The target is gamma-glutamylcyclotransferase from Methylophaga, possibly a single domain of it.

Target sequence: MSEAGQKGQTAQRGKVLYFAYGSNMSSRRLQARVPSAEVYARAVLQGHQLRFHKHSLVDDSAKCDAYQTGNPDDLTRGVLFLFDAEEQAELDMCEGEGYKVVQVEVETEDGQRLEALTYLAVLLEPGLSPYPWYKRHVLEGAREHMLPAEYIAWIESVVTQEDRNRERCERELAIYR

Starting minibinder, 64 residues: QRPMTEEEFEAATKRYHDLMKQYFASGYDRDIFDQIVAVAAGMRKYTADNHLEIEDYLGGTDDQ

Structure prediction before any mutation:
Amino acid sequence: MSEAGQKGQTAQRGKVLYFAYGSNMSSRRLQARVPSAEVYARAVLQGHQLRFHKHSLVDDSAKCDAYQTGNPDDLTRGVLFLFDAEEQAELDMCEGEGYKVVQVEVETEDGQRLEALTYLAVLLEPGLSPYPWYKRHVLEGAREHMLPAEYIAWIESVVTQEDRNRERCERELAIYR
Amino acid sequence: QRPMTEEEFEAATKRYHDLMKQYFASGYDRDIFDQIVAVAAGMRKYTADNHLEIEDYLGGTDDQ
């Protein structure tokens, strides 16, 4: 579905290096769909800013994007995972048609510059807010990998909207109980 | 309002996928995007009312 020339070429000898910056920073959440995923390093994507403005057609709420601003002072922080290349099709399906697959350059804490696959939003709705359970996924991942406190505080400050589907809220948060 | 019929839902699903193809081909045209959102809203209501999972009809989980 997002196949229109957007597939990244990030595999290294049967592995894919993947930059996660949203709910997929939660290792448990990612591994449920991509069992081989293992943490490689924390990294940053320069010239991009974390936004909760991707329109989910599934639940009509906002999800994450690493919005390209072009300002070198802007950073999106995330986690590099390595996973088996044969599992990329499942990750593509999980991300769905509202994201495009791209190859980006990220920088690790020790200054290594690496090419990694990531997903950038193509269904944008700036006026939409995330549900609390989705923000929780992002926060759990950020905390798991000890992203900077001020970055986590900014994510905490993002306004959410009520999800009236209480069964969905319970189901989504079950992995953190 | 009046519940969507099964036949109308099947047409909406086809329309959704046709619109998504047009959206990609247009380079993410906003007018097409608005139509997609409107069609998906009807599909979301129908699947909720009928205890179906909308993901099965959207071709993915739409999840980052």

Everything said here about binding, better or worse, was judged from computed models of the complex and how favorable their interfaces looked, not from experiments.

The first candidate carried Arg44Glu/Thr61Ile. In the starting design, which was the first working design, Arg44 on the binder's helix 2 formed a salt bridge with target Asp60, lay against target Asp59 and hydrogen-bonded to the backbone of target Leu57. Thr61, in the binder's C-terminal loop, hydrogen-bonded to target Arg33 and to the backbone of target Cys94. The result was a large predicted loss, and the starting design was kept. Neither new side chain could be placed reliably in the model, so there are no new contacts to read. A likely factor is charge: glutamate brings a negative group to a spot lined by target aspartates.

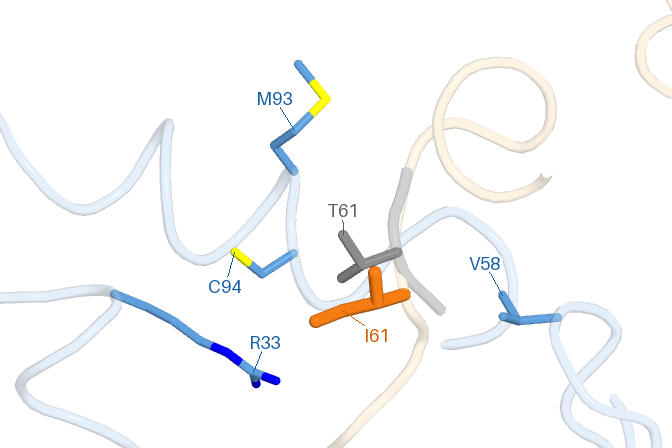
Close-up of Thr61Ile, with the old side chain in gray, the new one in orange and target residues Arg33, Val58, Met93 and Cys94 in blue. Each close-up shows one of several predicted models, with close polar atoms joined by dashes; the text follows the consensus of the predictions, so the two can differ.

Next came Arg44Thr/Asp62Tyr. Arg44 had the contacts just described. Asp62, in the C-terminal loop, made a salt bridge with target Lys54, touched target Ser56 and Val58, and hydrogen-bonded to the backbone of target Leu57; its own backbone paired with that of target Cys94. This candidate was a poorer predicted binder, and the working design stayed as it was. Thr44 only grazed target Leu57. Tyr62 kept the backbone pairing but lay against target Arg29, Arg33 and Cys94. The probable cost was the loss of two salt bridges, since neither threonine nor tyrosine carries the charge they need.

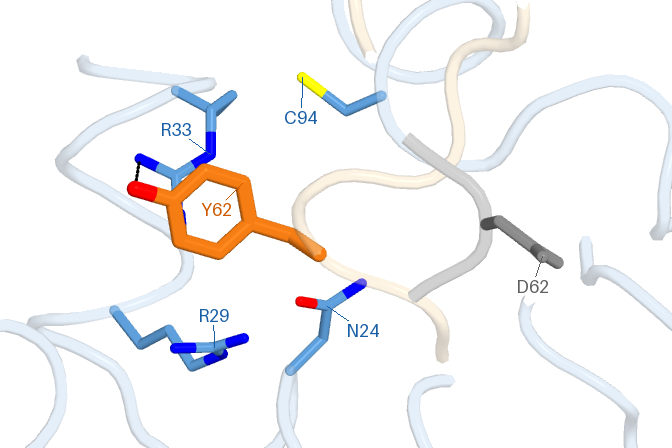
Close-up of Asp62Tyr, with the old binder laid onto the new pose and target residues Asn24, Arg29, Arg33 and Cys94 shown.

The third candidate combined Tyr23Leu/Arg30Lys. Tyr23, on helix 1, hydrogen-bonded to the backbone of target Val122 and lay against target Val122 and Leu123. Arg30, on helix 2, paired with target Glu125. The pair of changes was predicted to impair binding and was dropped. Leu23 kept only a light contact with target Leu123, and Lys30 found no lasting partner, although it retained the positive charge. Leucine cannot replace the tyrosine's hydrogen bond, which may account for part of the loss.

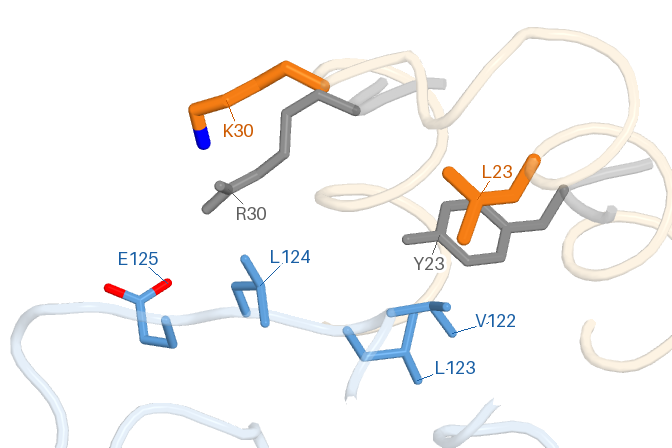
Close-up of Tyr23Leu and Arg30Lys, with target residues Val122, Leu123, Leu124 and Glu125.

Arg30Met/Ile54Leu was tried on the same starting design. Arg30 again had its salt bridge with target Glu125 to lose, while Ile54, on helix 3, sat against target Val58. This was another predicted loss, and the working design was unchanged. Met30 made no stable contact, and Leu54 touched target Leu57 and Val58 only lightly. The whole binder also shifted: Tyr23 gave up the backbone of target Val122 for that of target Tyr99, and Tyr16 left target Leu57. Methionine cannot form a salt bridge, but the shift makes it hard to assign the loss to either change.

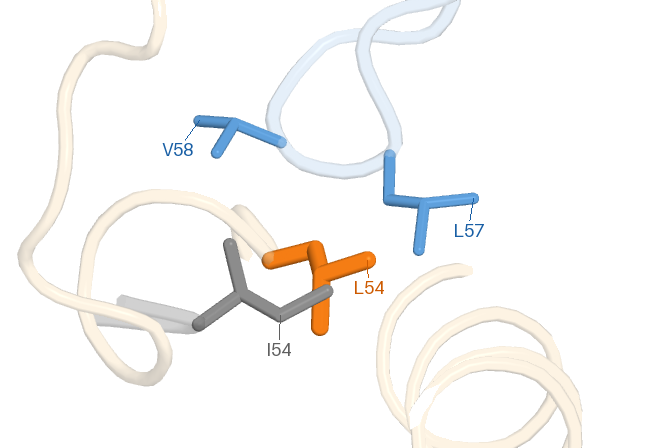
Close-up of Ile54Leu, with target residues Leu57 and Val58.

Leu58Glu/Asp63Ser followed. Leu58, on helix 3, rested against target Leu57 and Val58, and Asp63, in the C-terminal loop, made salt bridges with target Arg29 and Arg33. The candidate was a far poorer predicted binder and was set aside. The model gave no dependable placement for either new residue. The chemistry suggests a reason all the same: the pair puts a charge against a greasy patch and takes one away from two arginines.

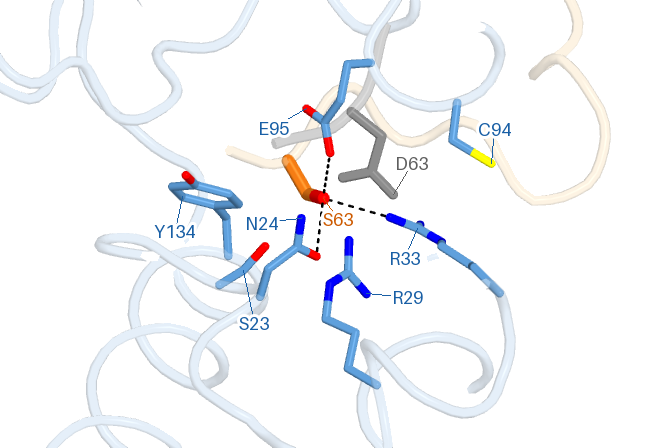
Close-up of Asp63Ser, with target residues Ser23, Asn24, Arg29, Arg33, Cys94, Glu95 and Tyr134.

Met20Phe was tested alone. Met20, on helix 1, lay against target Glu97. The predicted binding came out about the same, so the working design was not replaced. Phe20 still touched target Glu97 and added target Leu57 and Leu123. The larger aromatic side chain plausibly reached more apolar surface, though that brought no clear predicted benefit by itself.

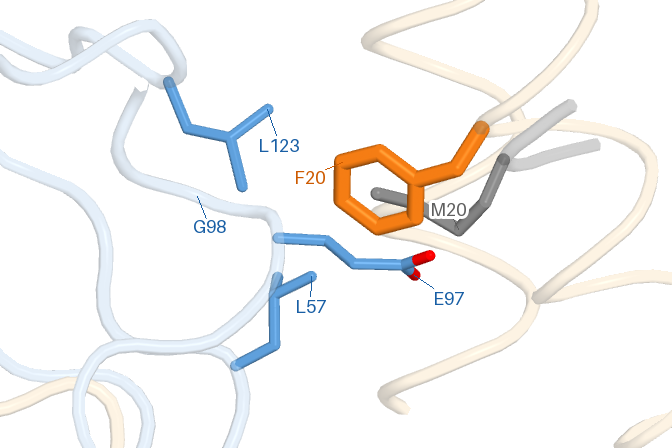
Close-up of Met20Phe, with target residues Leu57, Glu97, Gly98 and Leu123.

The next pair was Ala40Leu/Glu55Val. Ala40, on helix 2, sat against target Leu57; Glu55, on helix 3, sat against target Val58. A large predicted loss followed, and the working design stood. Neither new side chain had a trustworthy position, so the contacts explain nothing directly. Leucine is much bulkier than alanine and may have crowded a close approach.

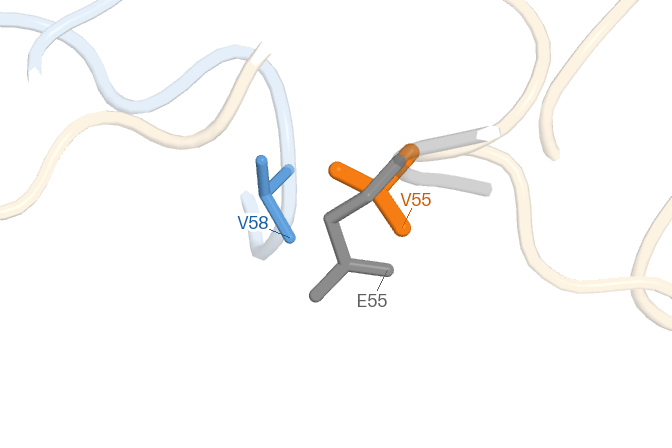
Close-up of Glu55Val, with target residue Val58.

Tyr28Asn/Asp62Asn came after that. Tyr28, in the loop between helices 1 and 2, lay against target Val122, and Asp62 had its salt bridge with target Lys54 and its neighboring contacts. The candidate was predicted to bind less well and was not carried forward. Asn28 made only slight contact with target Val122. Asn62 kept target Ser56, Val58 and the backbone pairing with target Cys94, but lost both the salt bridge and the hydrogen bond to the backbone of target Leu57. Asparagine is close to aspartate in size but uncharged, so the missing charge probably mattered.

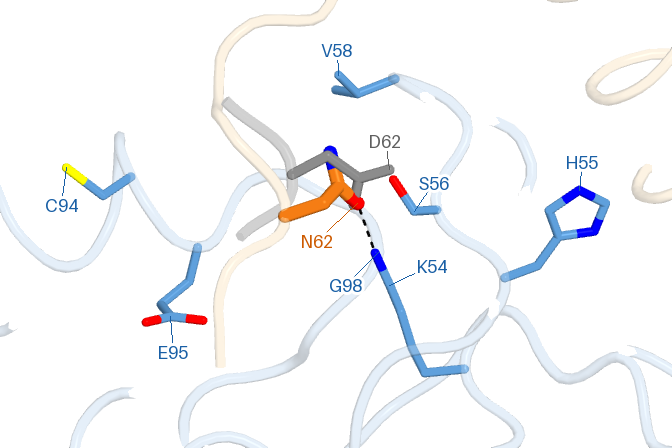
Close-up of Asp62Asn, with target residues Lys54, His55, Ser56, Val58, Cys94, Glu95 and Gly98.

With Tyr16Phe/Gln64Ile, the changes fell on helix 1 and on the last residue of the chain. Tyr16 lay against target Leu57. Gln64 touched target Tyr21 and Tyr99, while its backbone hydrogen-bonded to target Ser23 and Tyr134. There was no real predicted difference, and the working design was retained. Phe16 held on to target Leu57. Ile64 kept its backbone bonds, added one to target Glu95, and spread over target Tyr21, Cys64, Glu95, Tyr99 and Tyr119. An apolar side chain seems tolerable among these aromatic residues.

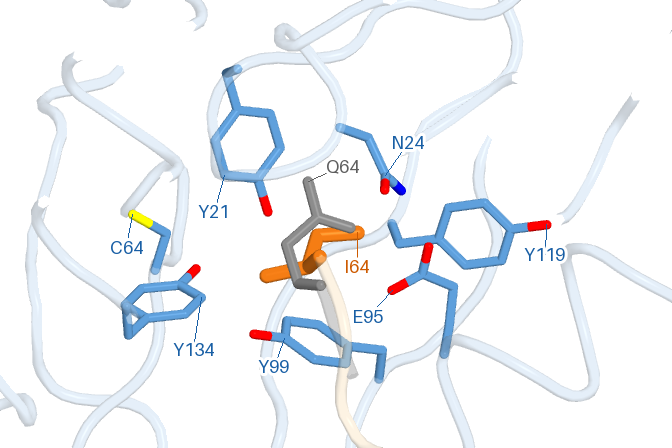
Close-up of Gln64Ile, with target residues Tyr21, Asn24, Cys64, Glu95, Tyr99, Tyr119 and Tyr134.

Met20Phe returned, this time as Met20Phe/Gln64Glu. The old residues were those already described: Met20 against target Glu97, and Gln64 beside target Tyr21 and Tyr99. This was a predicted gain, and the double change became the new working design. Phe20 again reached target Leu57, Glu97 and Leu123. Glu64 hydrogen-bonded to target Tyr18 and kept its place beside target Tyr21 and Tyr99, despite lying near the like charge of target Glu95. Since Met20Phe alone had made little difference, Glu64 probably supplied much of the gain, perhaps through that new hydrogen bond, though the two may work together.

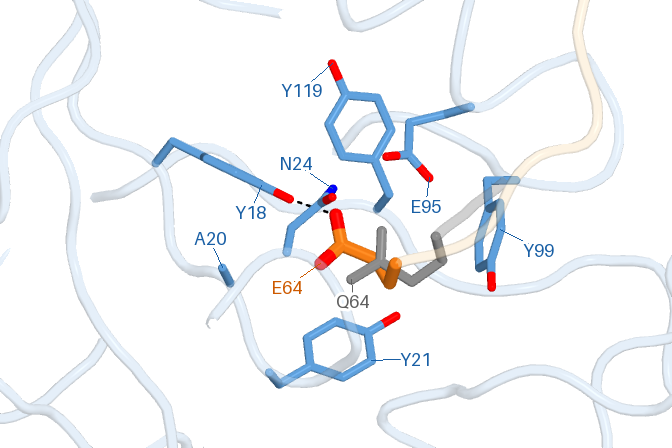
Close-up of Gln64Glu, with target residues Tyr18, Ala20, Tyr21, Asn24, Glu95, Tyr99 and Tyr119.

Phe24Tyr was then made on that design. Phe24, on helix 1, lay against target Glu97. The single change was predicted to improve binding and was carried forward. Tyr24 hydrogen-bonded to the backbone of target Glu97 and Tyr99 and rested against target Val122. The likely reason is simple: tyrosine keeps the aromatic ring and adds a hydroxyl that can hydrogen-bond.

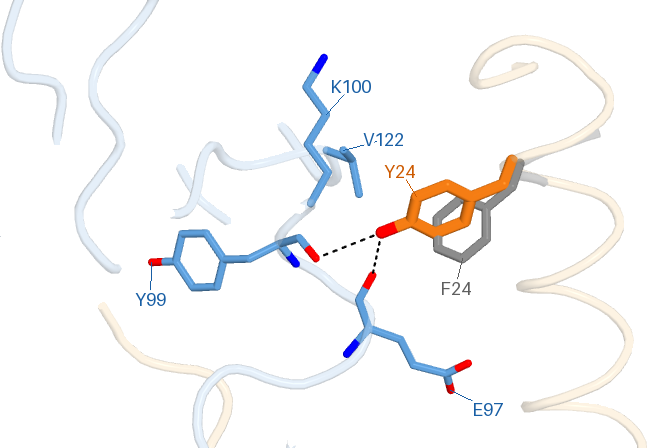
Close-up of Phe24Tyr, with target residues Glu97, Tyr99, Lys100 and Val122.

Glu55Asp/Glu64Pro was next. Glu55 sat against target Val58. Glu64 now hydrogen-bonded through its side chain to target Tyr18 and the backbone of target Tyr21, and through its own backbone to several target residues, including Ser23. The candidate was a poorer predicted binder, leaving the working design in place. Asp55 made only a faint contact with target Val58. Pro64 still touched target Tyr21 and Tyr99, but its only remaining hydrogen bond was a backbone one to target Gly22. Proline has neither a polar side chain nor a backbone NH, which fits that loss.

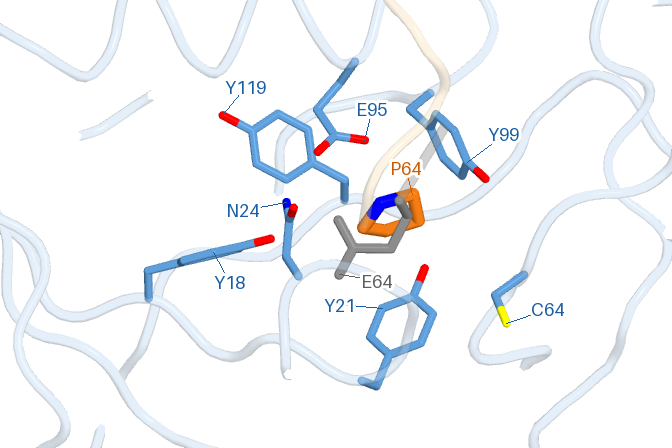
Close-up of Glu64Pro, with target residues Tyr18, Tyr21, Asn24, Cys64, Glu95, Tyr99 and Tyr119.

Phe20Tyr/Phe33Trp altered two aromatic residues. Phe20 touched target Leu57, Glu97, Gly98 and Leu123; Phe33, on helix 2, lay against target Leu123 and Leu124. The predicted loss was large, and neither change was kept. Tyr20 retained only target Leu57 and Glu97, while Trp33 kept both leucines and added target Glu125. These modest differences do not explain so large a drop, although the added bulk of tryptophan may have fitted poorly.

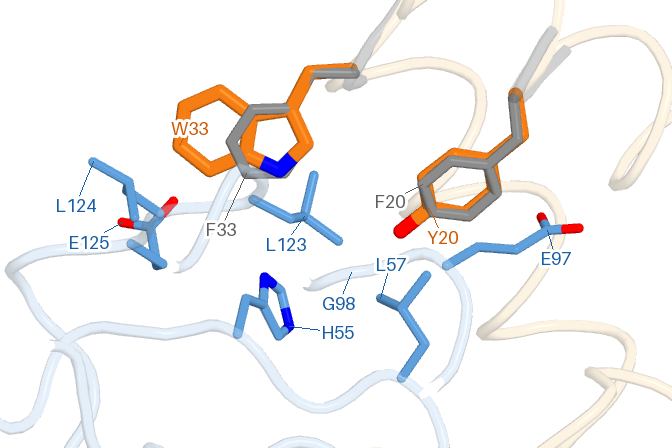
Close-up of Phe20Tyr and Phe33Trp, with target residues His55, Leu57, Glu97, Gly98, Leu123, Leu124 and Glu125.

Gly60Ser/Glu64Tyr went back to the C-terminal loop. Gly60 lightly brushed target Val58, Met93 and Cys94, and Glu64 had the hydrogen bonds described above. Binding was predicted to be impaired, so the working design remained. Ser60 made similarly light contacts, reaching target Gly96 and Glu97 too. Tyr64 moved to target Leu91, Tyr99 and Tyr119, giving up target Tyr18. Its larger side chain may have forced the chain end to resettle, and the backbone pairing between binder Asp62 and target Cys94 was lost as well.

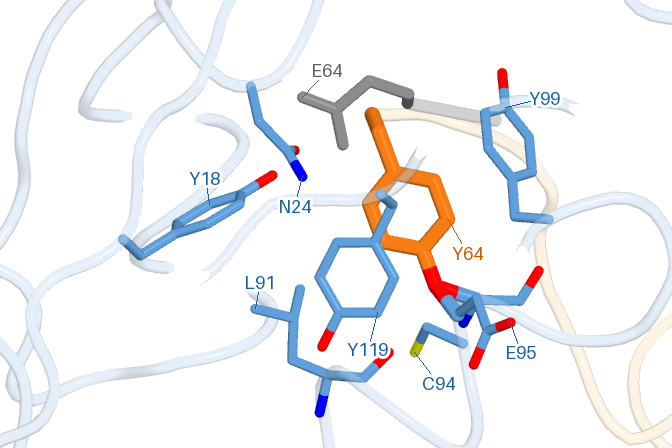
Close-up of Glu64Tyr, with target residues Tyr18, Asn24, Leu91, Cys94, Glu95, Tyr99 and Tyr119.

Ile54Val was tried singly. Ile54 lay against target Val58. The candidate was predicted to bind about as well as the working design, which was kept. Val54 held the same contact, as expected of a slightly smaller apolar side chain.

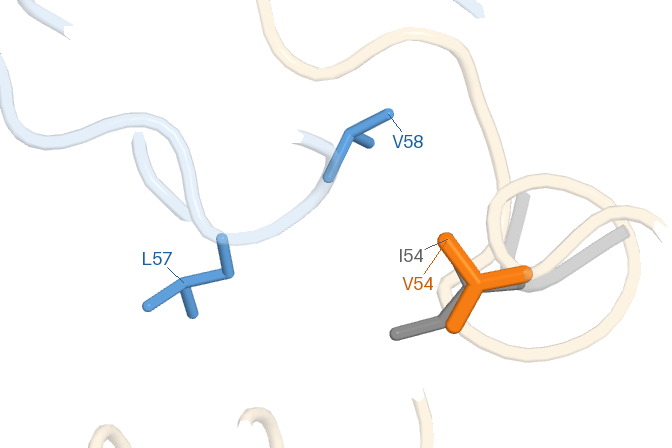
Close-up of Ile54Val, with target residues Leu57 and Val58.

Phe33Met/Ile54Val paired that change with a new one on helix 2. Phe33 touched target Leu123 and Leu124, and Ile54 touched target Val58. The pair was a better predicted binder and became the working design. Met33 kept target Leu123 only, Val54 kept target Val58, and the salt bridge between binder Arg30 and target Glu125 disappeared. The contacts therefore do not account for the gain. As Ile54Val alone was neutral, Met33 is the likelier source; its slimmer, more flexible side chain may fit better.

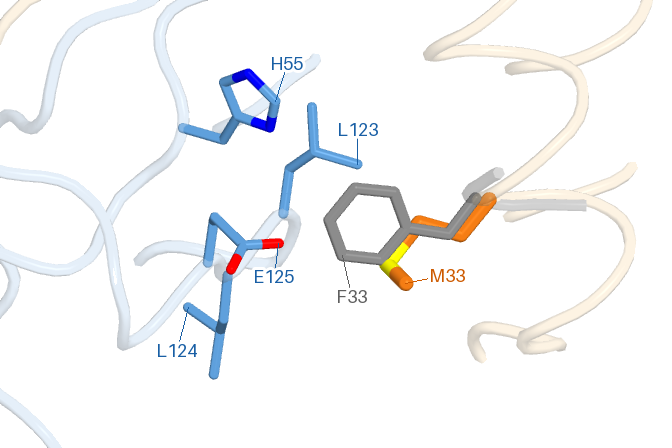
Close-up of Phe33Met, with target residues His55, Leu123, Leu124 and Glu125.

That last candidate was the overall best, with a large predicted gain over the starting design. It carries Met20Phe, Phe24Tyr, Phe33Met, Ile54Val and Gln64Glu.

Final design: QRPMTEEEFEAATKRYHDLFKQYYASGYDRDIMDQIVAVAAGMRKYTADNHLEVEDYLGGTDDE

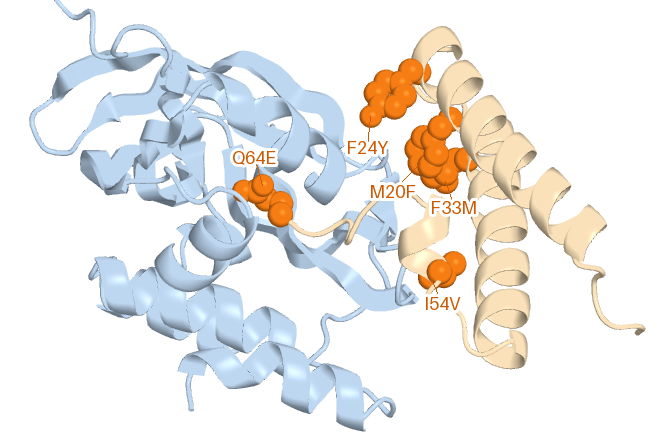
The whole final complex, with the target in pale blue, the binder in pale orange and the side chains that differ from the start as orange spheres.

The predictions favor a binder that matches three features of this target. The first is charge. Acids at binder positions 62 and 63 face target Lys54 and the pair Arg29 and Arg33, and a base at position 44 faces target Asp60. Every replacement tried at these positions came with a predicted loss, though always alongside a second change. Reversing the charge at 44 is best avoided.

The second is the run of exposed backbone and apolar surface met by helix 1. Tyrosine at 24 has the clearest support, because it was tested alone. Tyrosine at 23 appears worth keeping, and phenylalanine at 20 is acceptable. Apolar side chains suit positions 54 and 58, against target Leu57 and Val58, with valine and isoleucine about equal at 54. Position 40 probably needs to stay small. At 33, methionine looks preferable to phenylalanine, and tryptophan is a risk, though both were tested only in pairs.

The third is the pocket around the chain's last residue, near target Tyr18, Tyr21 and Tyr99. Glutamate is favored there, isoleucine seems tolerated, and proline and tyrosine are better avoided. The salt bridge from Arg30 looks dispensable, since the best design lacks it.